# Interface changes in a minibinder for an Escherichia coli glycosyltransferase

Target, an E. coli glycosyltransferase (possibly a single domain): MGFDNDSKIVLGLGRFVDVKNFEHLIKCVPYLPCDYKVVLVGGGDNLTVYKKIIGELNLINRVFIFESTLEPEKFYQIADVFCLTSTYEPFGQVLIEASFCGLNIVAFDSDLKGIDTATNSIFIHDCDFYFPVSSFELSDFAKEIINAVTCNRSSLCQNEFNKQYNWKALIERLSID

Starting binder, 63 residues: SLTPEETPKKMVEALLAFIEFQIVIDDAIEKASGEDKEKLEKIKKDKLKKFFETLDEILENSQ

The target site comprised strand residues, including I9, F64 and F66, a helix carrying K74, F75, Q77 and I78, and loops holding F3, N5, S7 and D80. All structures and binding effects here were inferred by computation, and none was observed experimentally. Each mutant was built on the working design, the best so far, and compared with it.

## V12R

V12 lay in the binder's first helix. Its contacts were unknown because the starting design could not be docked reliably. The mutant came out far ahead in the prediction and became the working design. R12 formed a salt bridge with target D80 and hydrogen bonds to the backbone of S7 and I78. Arginine's reach and multiple donors probably anchored the helix in a way valine could not.

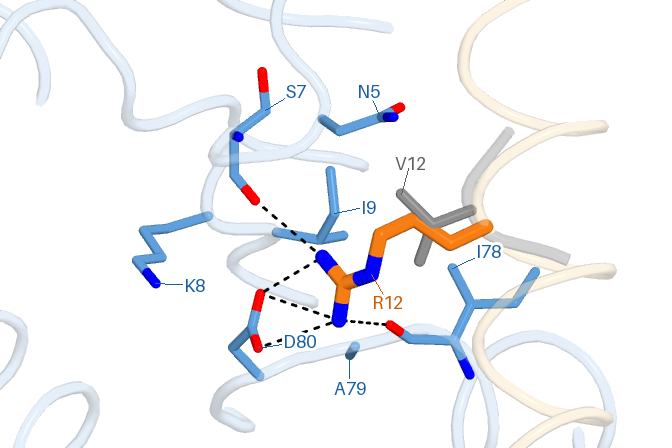
V12R near target S7, I78 and D80, with the old side chain gray, the new one orange and target residues blue. Throughout, dashed lines are the polar contacts of just the one model drawn; only those that persist from model to model count as bonds in the text.

## L15E and D56W

Binder L15 rested against target I9, F66 and I78. D56, in the second helix, paired with target K74 while lying near the like-charged E71. Together the changes were predicted to destabilize the complex severely and were dropped. No dependable pose remained. Burying a carboxylate among hydrophobic residues was a likely cost, though the lost salt bridge or tryptophan's bulk could have contributed.

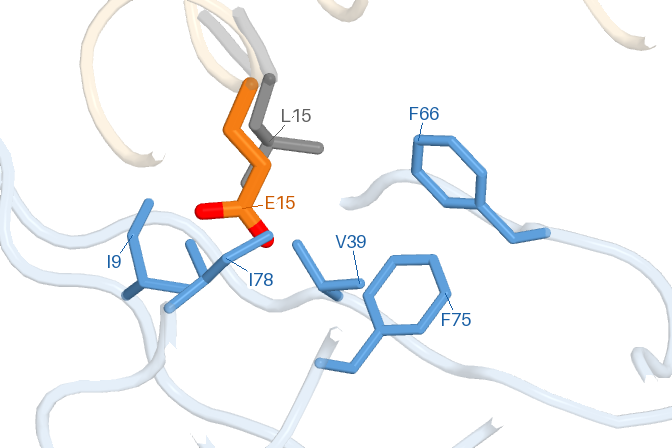
L15E, overlaid on the earlier pose, with target I9, F66 and I78.

## L59Q

L59, in the binder's second helix, leaned on target K74. The prediction was essentially unchanged, so leucine stayed. Glutamine preserved that contact and added a hydrogen bond to target Q77, perhaps only repaying the cost of shedding water.

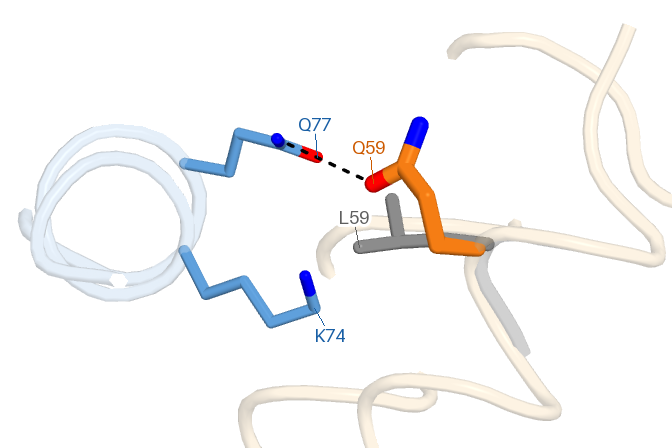
L59Q beside target K74 and Q77.

## I23K and K37R

I23, in the binder's first helix, contacted target F3, N61 and F64, while binder K37, in the second, had no lasting partner. This mutant fell far behind in the prediction and was discarded. Its placement became uncertain. A charge beside phenylalanine rings seemed a likelier cause than the conservative K37R, but neither was tested alone.

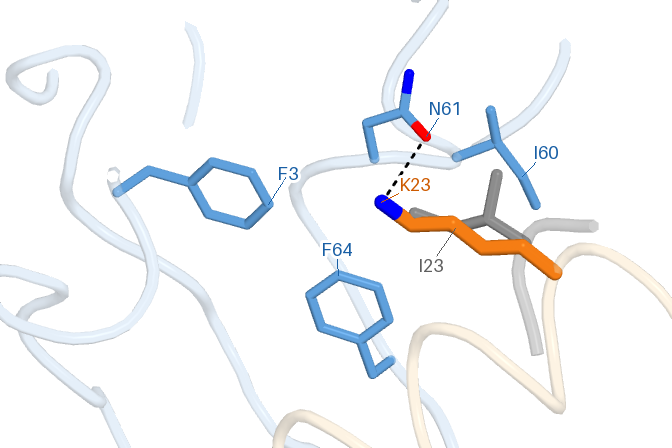
I23K with target F3, N61 and F64.

## P8R

P8, early in the binder's first helix, only grazed target Q77. The change was predicted to stabilize the complex and was kept. R8 hydrogen-bonded to the backbone of Q77 and joined R12 in pairing with target D80, apparently reinforcing the same polar anchor.

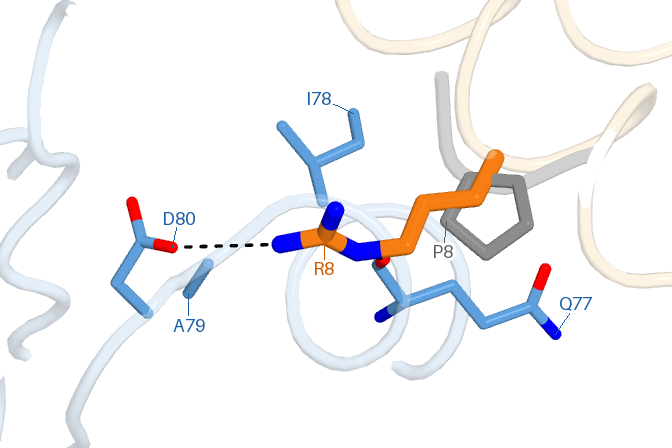
P8R near target Q77, A79 and D80.

## F52Y and L59Q

In the binder's second helix, F52 lay against target F75 and L59 against K74. The pair came out ahead in the prediction, and both entered the working design. Y52 retained F75 and also reached target T69, while Q59 stayed on K74. Since L59Q alone had been neutral, tyrosine probably supplied the gain, its hydroxyl suiting the polar rim of an aromatic patch.

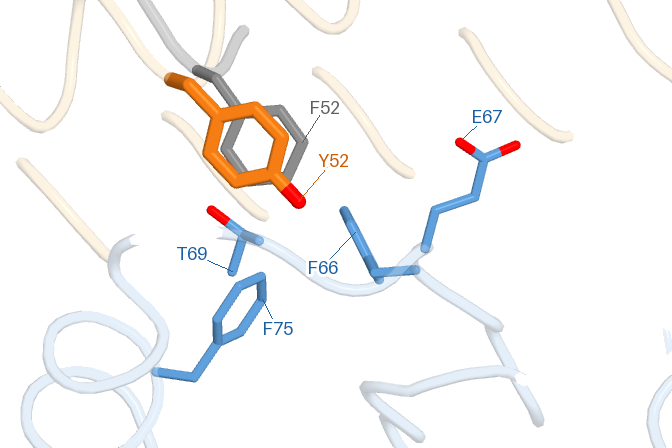
F52Y with target F66, E67, T69 and F75.

## I19M and I23V

Along the binder's first helix, I19 touched target F64 and F66, and I23 now touched N61 and F64. Predicted stability rose, and both changes were carried forward. M19 contacted target F3, K37 and F64, while V23 met F3, N61 and F64. A flexible methionine beside a smaller valine may have accommodated F3 better, although their contributions were not separated.

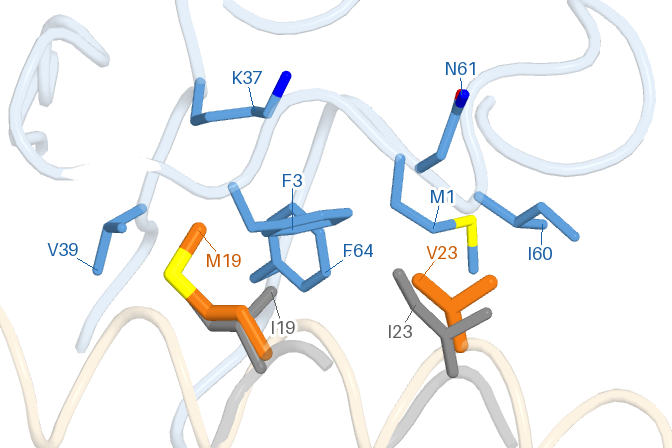
I19M and I23V among target F3, K37, N61 and F64.

## F18V

F18, in the binder's first helix, sat against target F66. The mutant came out level in the prediction and was not adopted. Valine still reached F66, binder M19 gained target V39 and F66, and Y52 hydrogen-bonded to the backbone of target E67. These adjustments may have offset the missing ring.

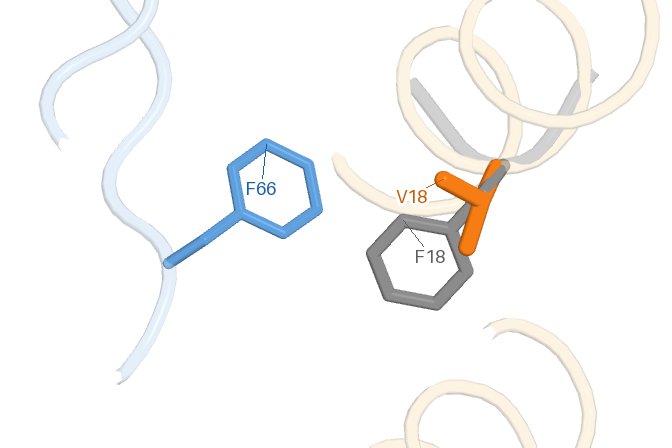
F18V beside target F66.

## Q22S

Q22, also in the binder's first helix, brushed target F64 and I65. Shortening it made little predicted difference, and glutamine remained. Serine had no persistent contact, suggesting that the position contributed little.

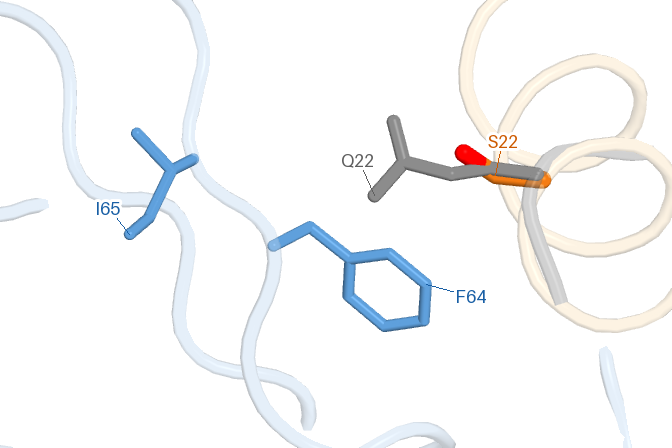
Q22S with target F64 and I65.

## R8G and M19I

Binder R8 engaged target D80 and the backbone of Q77 and A79, while M19 contacted F3, K37 and F64. The mutant came out behind in the prediction and was set aside. G8 merely skimmed Q77, and I19 touched F3, F64 and F66. Binder R12 also lost its backbone bond to target N5, and L16 lost target F3. A weaker polar anchor was plausible given the P8R result, but M19I could have shared the cost.

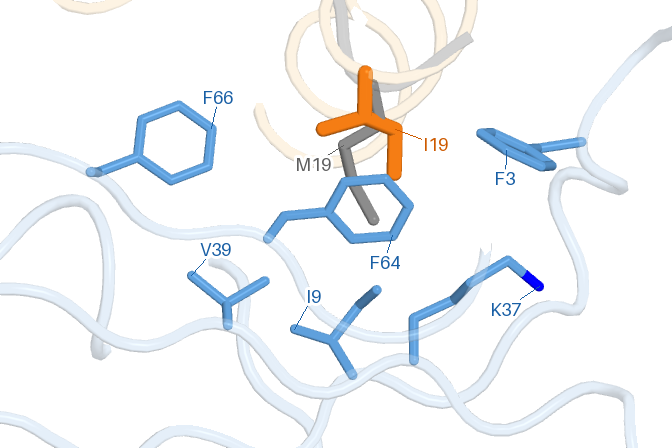
M19I with target F3, K37, F64 and F66.

## L55G and Q59D

Binder L55 and Q59 both pressed against target K74 from the second helix. The changes were predicted to destabilize the complex, so neither was kept. G55 hardly reached K74, and D59 found no stable partner despite its opposite charge. Binder M11, L15 and F51 also lost contacts, while others formed. Reduced cover for the lysine's hydrocarbon stem, or glycine loosening the helix, could explain the decline.

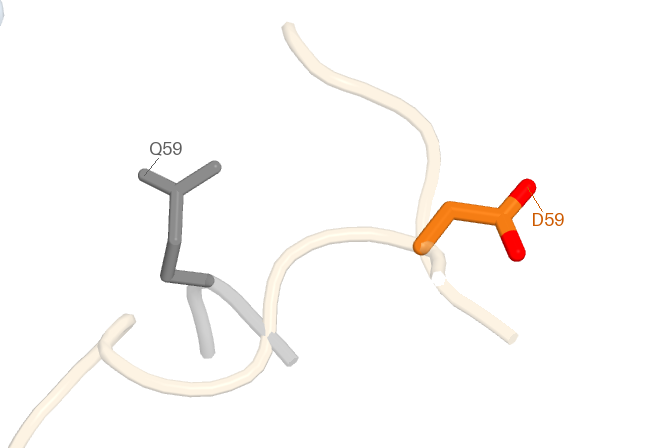
Q59D, with the old binder overlaid on the new pose and no target residue near enough to draw.

## R8S and Q59R

Binder R8 held target Q77, A79 and D80, and Q59 adjoined K74. In the prediction this mutant came out behind, leaving the working design intact. S8 kept the Q77 backbone bond but lost A79 and D80. R59 gained a salt bridge to target E73 and a hydrogen bond to Q77, yet put positive charge beside K74. That repulsion, the loss of R8, or both probably outweighed the gains.

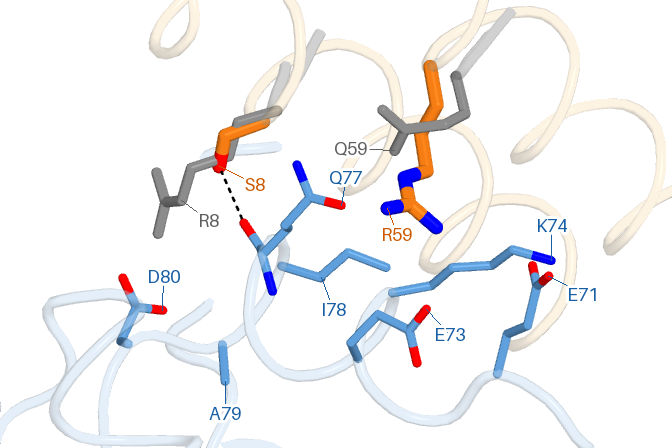
Q59R and R8S with target E73, K74, Q77 and D80.

## D56N

Binder D56 still bridged to target K74 near E71. Removing its charge left predicted stability about the same, and aspartate was retained. N56 hydrogen-bonded to K74, so the weaker attraction may have been balanced by relief from E71 repulsion.

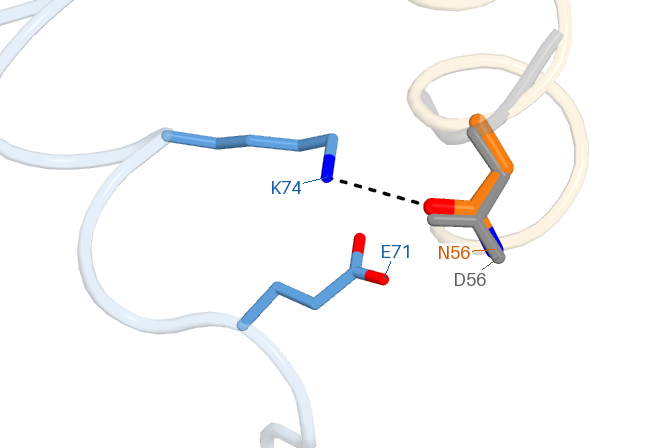
D56N with target E71 and K74.

## E13H

E13, in the binder's first helix, made glancing contact with target N5. The prediction scarcely moved, and the change was not taken up. Histidine was equally peripheral, and a new contact between binder L16 and N5 brought no evident benefit.

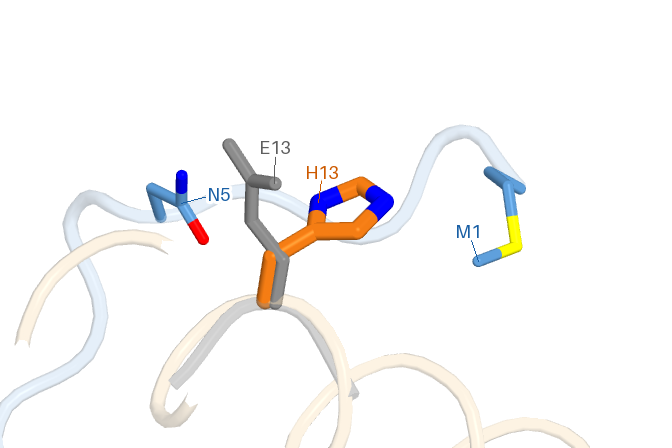
E13H near target M1 and N5.

## K9I and M19Y

K9, in the binder's first helix, lightly touched target N5, while M19 lay against F3, K37 and F64. A large destabilization was predicted, and the mutant was rejected. Binder I9 settled against N5. Y19 contacted F64 and F66 but no longer F3 or K37, and binder R8 lost its backbone bonds to Q77 and A79. The rigid ring may have displaced the helix, though K9I could also have disturbed the neighboring anchor.

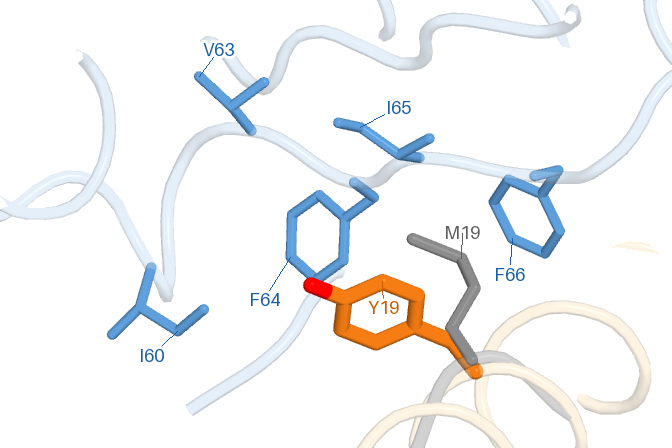
M19Y, with the old binder overlaid on the new pose, near target F64, I65 and F66.

## L15E and L55T

Binder L15 nestled among target I9, F66 and I78, and L55 lay along K74. The prediction put this mutant far behind, and it was dropped. It could not be positioned with confidence. Both mutants containing L15E had lost their pose, pointing to buried charge as the cause, although each carried another change.

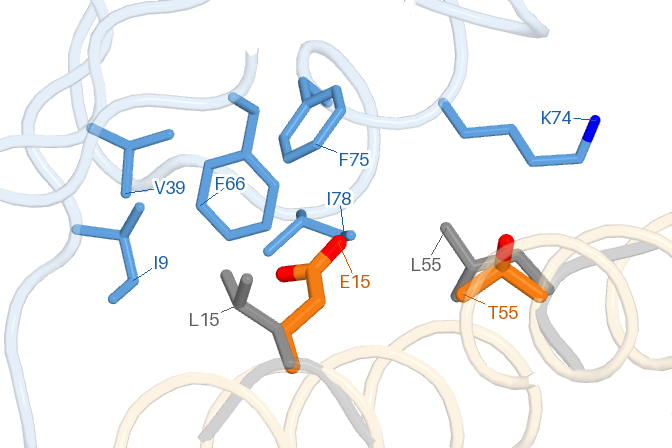
L15E and L55T, overlaid on the earlier pose, with target I9, F66, K74 and I78.

## The resulting design

The best design combined P8R, V12R, I19M, I23V, F52Y and L59Q. It came out far ahead of the start in the prediction, with a confidently modelled interface.

Final sequence: SLTPEETRKKMREALLAFMEFQVVIDDAIEKASGEDKEKLEKIKKDKLKKFYETLDEIQENSQ

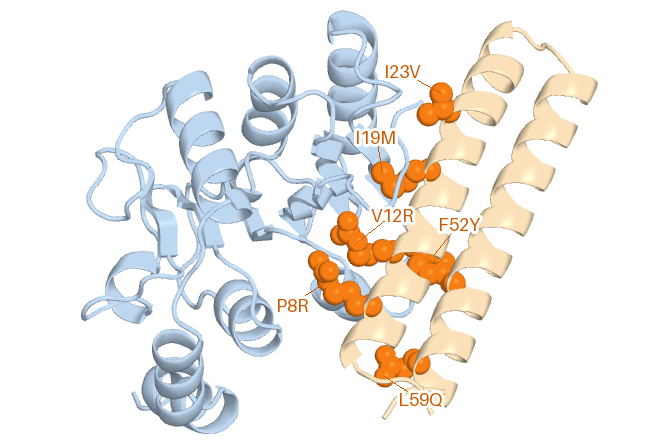
The whole final complex, with the target pale blue, the binder pale orange and side chains that differ from the start as orange spheres.

## What this target wants from a binder

The predictions favored arginines at binder positions 8 and 12, pairing with target D80 and bonding to nearby backbone. Beside them, they favored a hydrophobic face: L15 against target I9, F66 and I78, and M19 with V23 against F3 and F64. On the second helix, they favored tyrosine at 52 against target F75, with L55 and leucine or glutamine at 59 along K74.

Binder positions 13, 18, 22 and 56 tolerated the single changes tried. The predictions disfavored charge at 15 or 23, small residues at 8 or 55, tyrosine at 19, and either charge at 59, though all of these warnings came from paired changes.